Shaping a minibinder against a BLUF domain-containing protein

The target was a protein containing a BLUF domain, a fold known for sensing blue light. Its binding site combined a helix bearing hydrophobic and charged side chains, a tryptophan-containing loop and the C-terminal end of the chain.

Target sequence: MSLFRIVYVSDAVGDAGVGLLPLIDIIGASDRNNRRDHVTGVLMRHDGRFFQAIEGARVDLDRLLGRLRADRRHTNIRILADLVIDQRLFPGWAMAQMDASPGLERLLSEGLDHPSASASADRIVSEASRSLAAVS

Starting binder, 70 residues: NKKKKKIKAIQKQLEILIMMYKYLEDMIKEAEKKDDDDDDDKKILKEAKESQKELEKMIKRLKKELKKLA

The predicted pose of the binder on its target:
């Protein structure tokens, strides 16, 4: 069975962009659901936006993305990458929460329509994986 | 060094989760002290308690993993 990684940015709605309770709720639900569905990944929040990478089987990621698109805590989901992968970058992390990296700050300030956005997202994800020592 | 780096990453995640847990603990205490019938306040309290239970599970799992690596 092939593995995939989806990387996206979305706009947080209202308090979800700054409030701690909404972030905790998202992290808790993600941990529970992702462990059940063998999904791994990382979540960052910066300047009213979420950046997330998720990894797993196609059917599980498509179902998760469907739930994400219906979630009213964010809107304007923009897919930066949807790749077939050989190995997970976040094995053992159902959903790691991290502070926004300088790379993410630059991506968001330059804009998601910029031609380099996909390559920047890939670098951000790789750097996050190394920071977590996720790959042995 | 890989093992030490992994321990450090887990410790950082634990610090974040424990801070969040304490935040919810304070929020729940204040909400229960308020004692009102506002539907929005009741919903927020329910969500905070549910989130706190999930955080407790996550914290316990990471502590167990950290103990294995030690």
């Amino acid at each position: 069975m092939s593995l995939f990684r989806i990387v996206y940015v979305s706009d947080a709605v209202g308090d979800a962009g700054v409030g701690l309770l909404p972030l905790i709720d998202i992290i808790g639900a993600s941990d529970r659901n992702n462990r059940r569905d063998h999904v791994t990944g990382v979540l960052m929040r910066h300047d009213g936006r979420f950046f997330q990478a998720i990894e797993g089987a196609r059917v599980d990621l498509d179902r998760l993305l469907g739930r994400l698109r219906a979630d009213r805590r964010h809107t304007n989901i923009r897919i930066l990458a949807d790749l077939v992968i050989d190995q997970r970058l976040f094995p053992g992390w159902a959903m790691a929460q991290m502070d926004a990296s300088p790379g993410l700050e630059r991506l968001l300030s330059e804009g998601l329509d910029h031609p380099s956005a996909s390559a920047s997202a890939d670098r951000i994800v790789s750097e996050a994986s190394r920071s977590l020592a996720a790959v042995s | 060094n890989k093992k030490k780096k992994k321990i450090k990453a887990i410790q950082k995640q634990l610090e974040i989760l424990i801070m969040m847990y304490k935040y919810l603990e304070d929020m729940i205490k204040e909400a229960e002290k308020k004692d009102d019938d506002d539907d929005d306040d009741k919903k927020i309290l329910k969500e905070a308690k549910e989130s706190q239970k999930e955080l407790e599970k996550m914290i316990k799992r990471l502590k167990k993993e950290l103990k294995k690596l030690a």

Every structure and binding outcome described here came from computation rather than experiment.

The starting binder used two helices. On the first, I10 and Q13 lay against target W93, and M20 against target L20, I24 and I27. On the second, L55 met target I24, while E54 and R61 formed salt bridges with target R32 and D31, respectively. All mutations were made in the binder, each set on the running best.

The K5R, E47H mutant was predicted to outperform the starting design. E47, on the second helix, had lacked a steady partner, whereas H47 rested on target L21 and D25 and hydrogen-bonded to the aspartate. R5 only grazed target R130 and A133, so replacing an acid with a hydrogen-bond donor near target D25 seemed the likelier cause. Both mutations were kept.

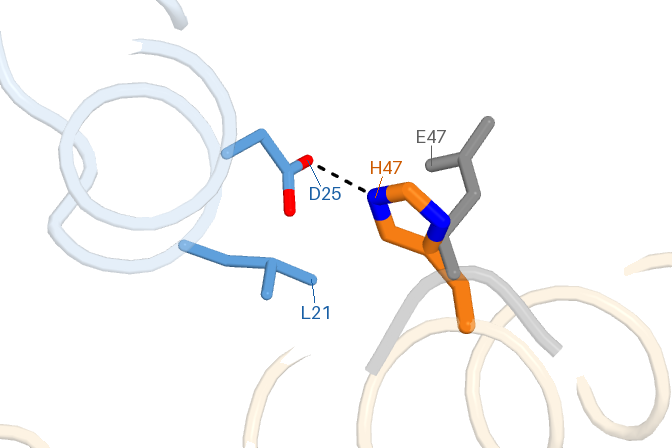
E47H beside target L21 and D25, with the old side chain gray, the new one orange and target residues blue. Each close-up shows one of several predicted models, with close polar atoms joined by dashes; the discussion ignores those that don't recur across predictions.

Y23H with R61W gave a predicted loss in affinity. H23 still met target L20. W61 stayed against target R35 and removed a repulsion between positive charges, but gave up the salt bridge to target D31, which may have mattered more. The pair was dropped.

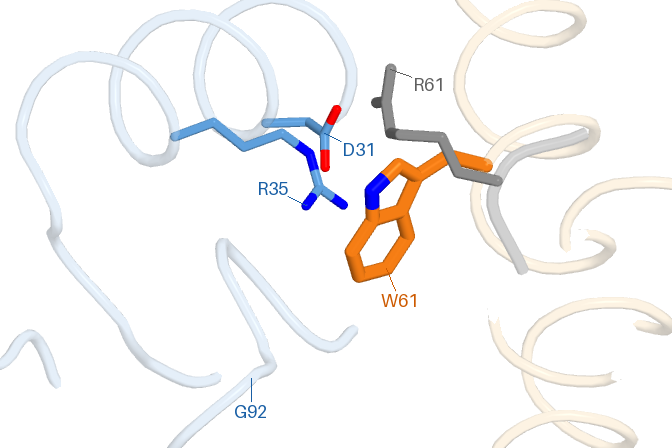
R61W with target D31, R35 and G92.

Following A9V and Q13L, the complex was predicted to be far less stable, and neither was kept. On the first helix, A9 had sat against target L132, while Q13 had touched target W93 and hydrogen-bonded to the backbone of target Q97. The mutant could not be placed reliably, so crowding by valine and loss of that bond remained conjectures.

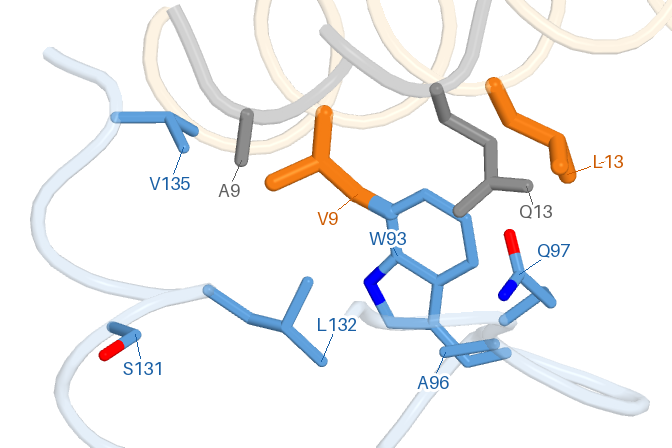
A9V and Q13L with target W93, Q97 and L132.

For K6Q with Y23Q, predicted binding was higher. Q6 lost the lysine's faint contacts around target W93 and L132, and Q23 only brushed target L20, where tyrosine had packed. Elsewhere, binder Q13 gained target A96 and binder M27 gained target L20, although K2 left the target's tail. The first helix may have settled more favorably. Both were carried forward.

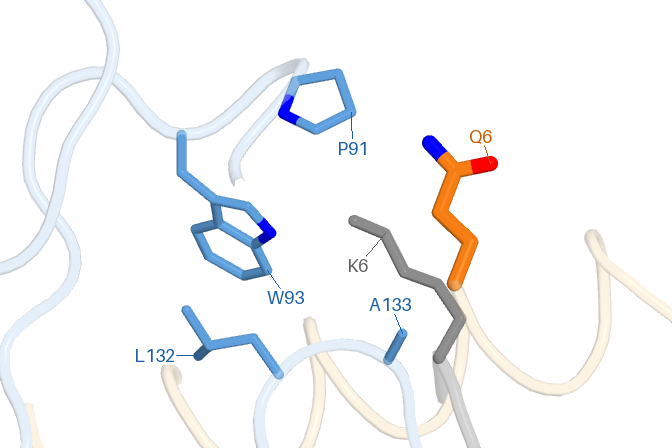
K6Q with target P91, W93, L132 and A133.

All told, the A9G, L17F, E32L mutant was expected to bind more strongly, and it became the running best. F17 reached target I27, where leucine had made no steady contact. G9 only skimmed target W93 and L132, and L32 had no steady partner. Binder K12 also gained a hydrogen bond to target S131. The larger ring plausibly filled a gap, though its effect was not isolated.

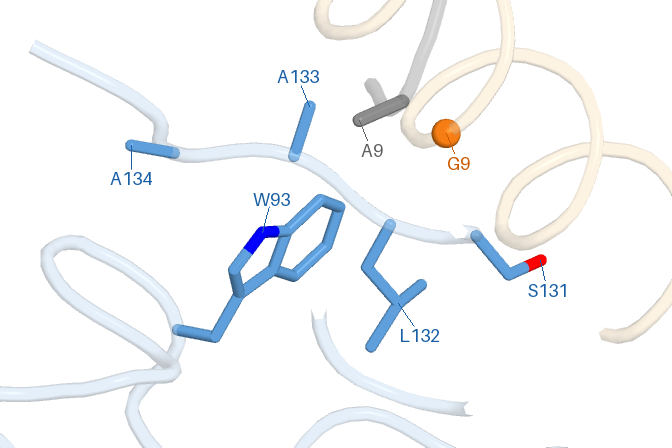
A9G with target W93, S131 and L132.

Carrying F17Y, Q23V and M27L, the binder was greatly impaired in predicted binding, and the set was discarded. Y17 still met target I27 and V23 leaned on target L20, but L27 lost methionine's contacts with target L20 and L21. Leucine's shorter reach, or the cost of burying tyrosine's hydroxyl, could have contributed.

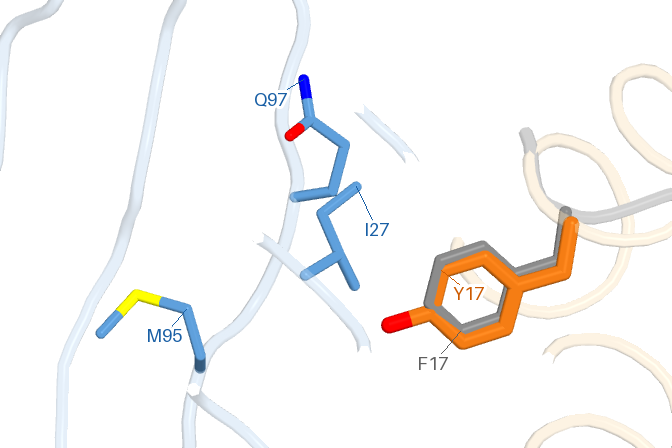
F17Y with target I27, M95 and Q97.

E54D alone underperformed the running best in the prediction and was dropped. Aspartate preserved the salt bridge to target R32 but, being one methylene shorter, no longer lay against target G28. Binder Q13 also lost its packing against target Q97. Charge alone therefore seemed insufficient at position 54.

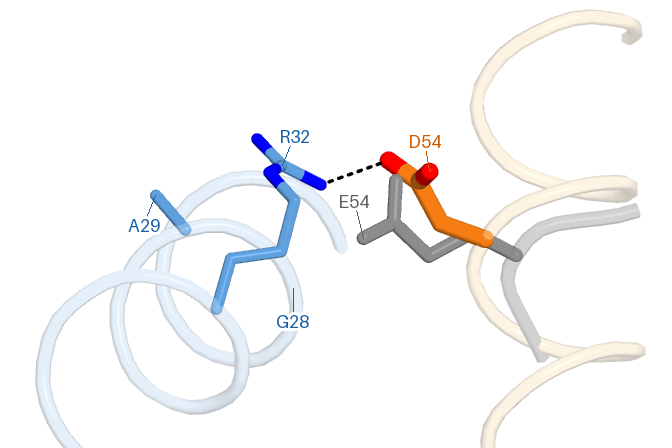
E54D with target G28, A29 and R32.

L24Q with R61Y brought a large predicted loss in affinity and was rejected. No reliable arrangement of the complex emerged. Previously, L24 had covered target L20 and R61 had paired with target D31, so a polar amide on a hydrophobic patch and a missing salt bridge were both plausible penalties.

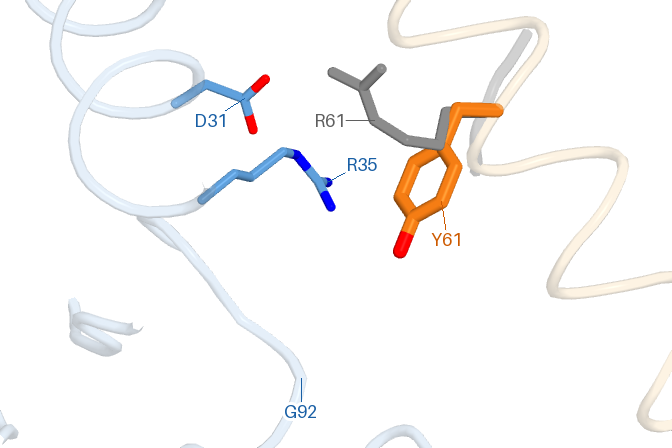
R61Y laid onto the earlier design's pose, with target D31, R35 and G92.

Following E54I, the modelled complex was more stable. The binder gave up its salt bridge to target R32 and its contact with target G28, and isoleucine packed against target I24 instead. Together with E54D, this single mutation suggested that nonpolar packing was worth more here than negative charge. I54 was kept.

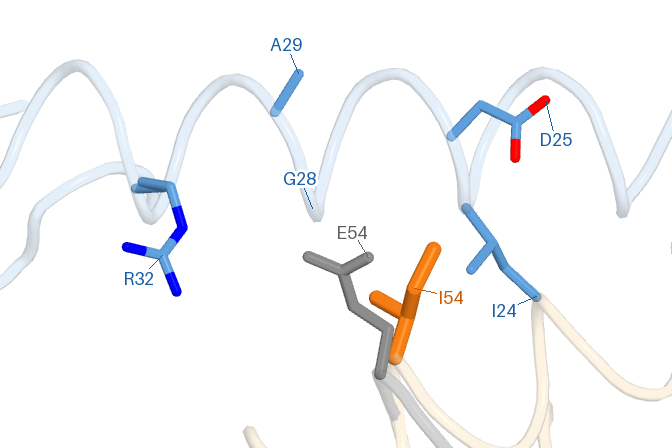
E54I with target I24, G28 and R32.

For R5F with M20F, predicted binding held about steady, and the running best stood. F5 lay on target A133 as arginine had. F20 retained target L20 and I24 and exchanged target I27 for L23 and Q97. The patch appeared to accommodate a ring, without a net benefit for the pair.

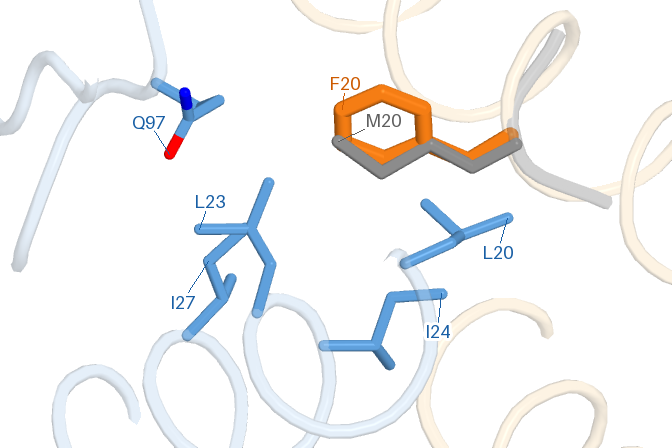
M20F with target L20, L23, I24, I27 and Q97.

Overall, the K8L, A48R mutant was predicted to bind much more weakly and was set aside. L8 kept the contact with target V135, and R48 pressed on target L21, which alanine had scarcely reached. However, binder L24 lost target L20 and I24, and binder M20 shifted from target I24 to L23. The bulky arginine may have displaced this hydrophobic cluster, though the lost lysine charge could also have mattered.

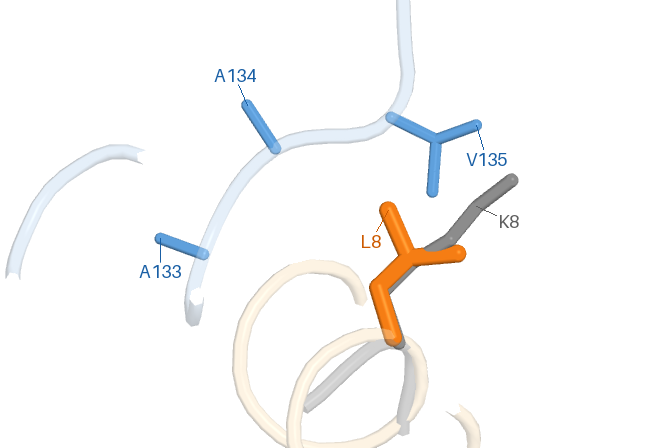
K8L with target A133, A134 and V135.

With K12M, L24V and M58I, the binder was improved in predicted binding. M12 traded a hydrogen bond to the backbone of target S131 for packing against target M98 and L132, a natural setting for a flexible nonpolar chain. V24 met target L20 and L21 rather than L20 and I24, while I58 kept target D31 but lost target I27. All three were carried forward, their separate contributions unknown.

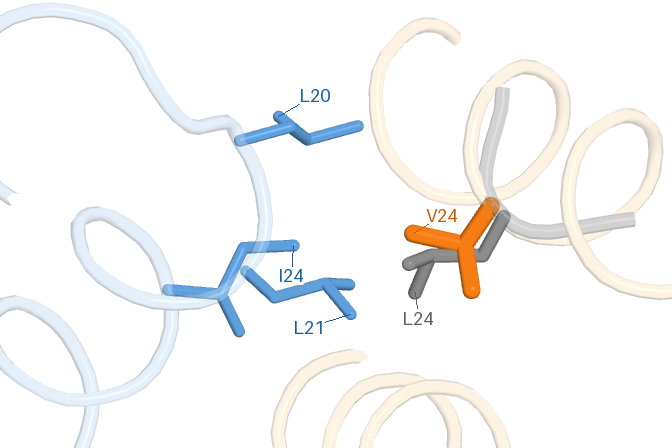
L24V with target L20, L21 and I24.

The Q13R, M20L, L55M mutant was computed to fall far below the running best and was discarded. R13 stayed on target W93 but hydrogen-bonded to the target backbone at G92 instead of Q97, and lost target A96 and L132. Binder L20 only grazed the patch methionine had covered, while M55 still met target I24. A poorer fit along the first helix seemed likely.

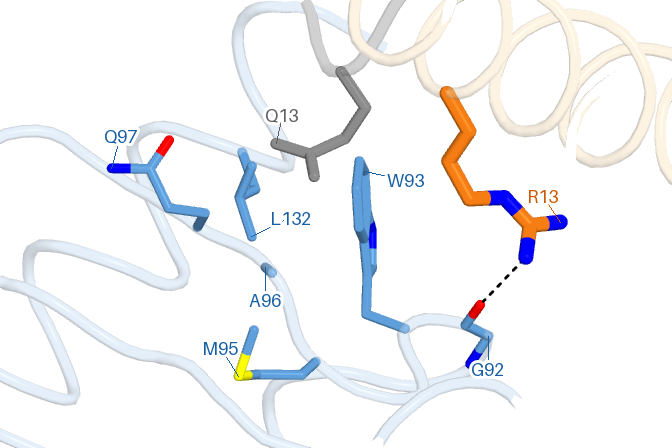
Q13R with target G92, W93, A96, Q97 and L132.

K68R made no real difference to predicted affinity and was not adopted. Neither side chain, near the end of the second helix, made steady contact with the target, and the charge was conserved.

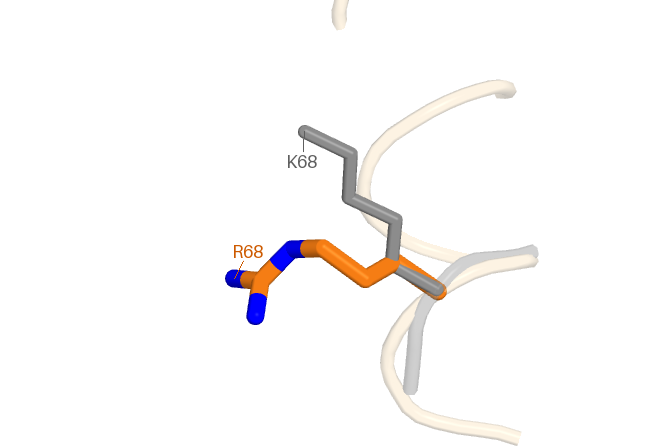
K68R, with no target residue close enough to be drawn.

After K8E and M27Y, the modelled complex was less stable, so neither was retained. K8 had rested against target S136, whereas E8 had no steady partner. Y27 maintained the contact with target L21. Detachment from the target's tail offered one explanation, but a cost from tyrosine could not be excluded.

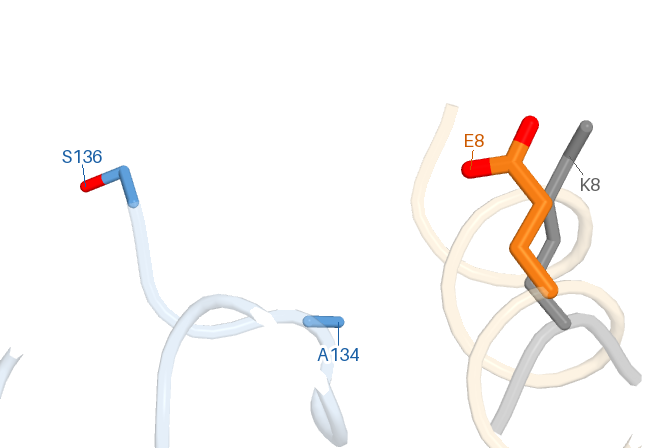
K8E with target A134 and S136.

For H47F, A48L and L55F together, predicted binding was far lower, and the set was rejected. No dependable bound structure was obtained. Phenylalanine could not supply histidine's hydrogen bond to target D25, and all three mutations added bulk where the second helix had already met target L21 and I24. Either effect might have unseated it.

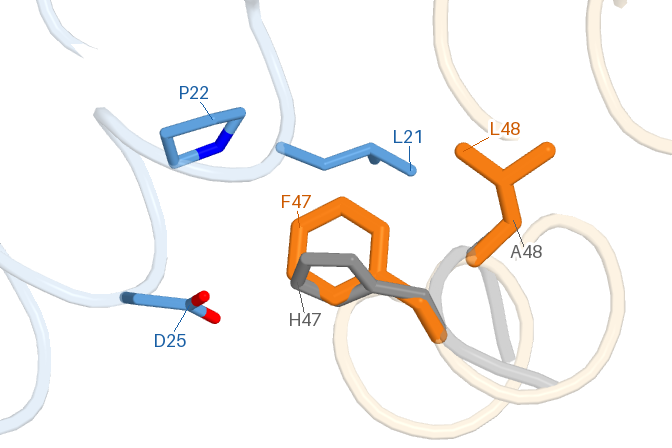
H47F and A48L laid onto the earlier design's pose, with target L21, P22 and D25.

On balance, the F17M, I44F mutant was expected to bind about as strongly as the running best, which stayed in place. M17 kept target Q97 but lost target I27, while F44 turned a glancing contact with target L21 into firmer packing. The changes may have offset each other, or each mattered little.

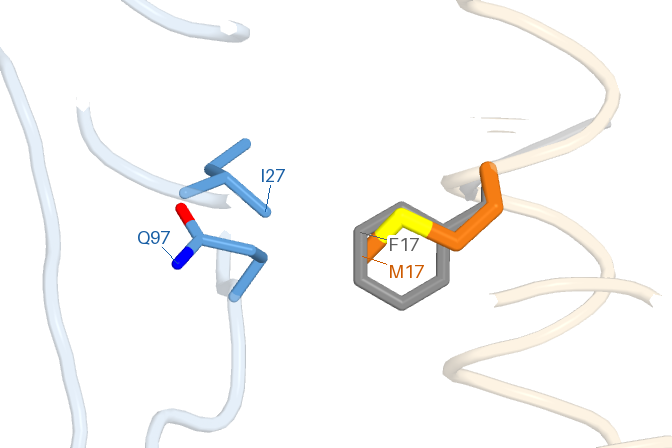
F17M with target I27 and Q97.

The best design overall was thus the K12M, L24V, M58I mutant, which also inherited K5R, K6Q, A9G, L17F, Y23Q, E32L, E47H and E54I. Its interface was confidently modelled, and its predicted binding was far better than that of the starting design.

Final sequence: NKKKRQIKGIQMQLEIFIMMYKQVEDMIKEALKKDDDDDDDKKILKHAKESQKILEKIIKRLKKELKKLA

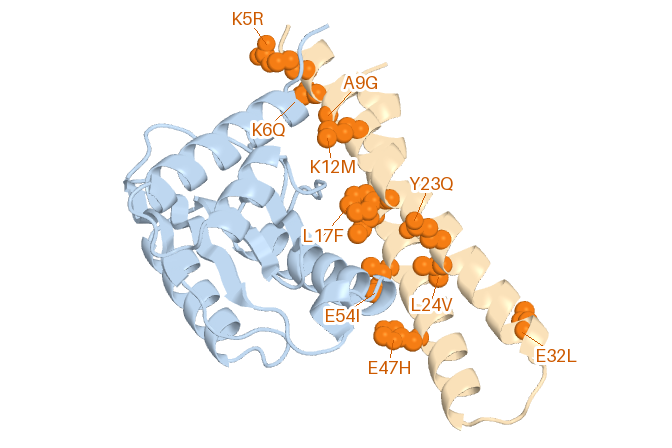
The final complex, with the target pale blue, the binder pale orange and side chains that differ from the start as orange spheres.

The predictions favored nonpolar cover for target L20, L21, I24 and I27, supplied by binder F17, M20, V24, M27, A48, I54 and L55, with the clearest evidence for isoleucine over an acid at position 54. They also favored designs with hydrophobic I10 and L62 against target W93, and M12 against target M98 and L132. Polar side chains persisted where they had specific partners: Q13 with the backbone of target Q97, H47 with target D25, and R61 with target D31. R5 and K8 lay along the target's tail.

The predictions disfavored shortening the acid at binder position 54. They also disfavored combinations that replaced K8, Q13, H47, M27 or R61, enlarged positions 9 or 48, or made position 24 polar, although each of those mutations was tested only alongside others.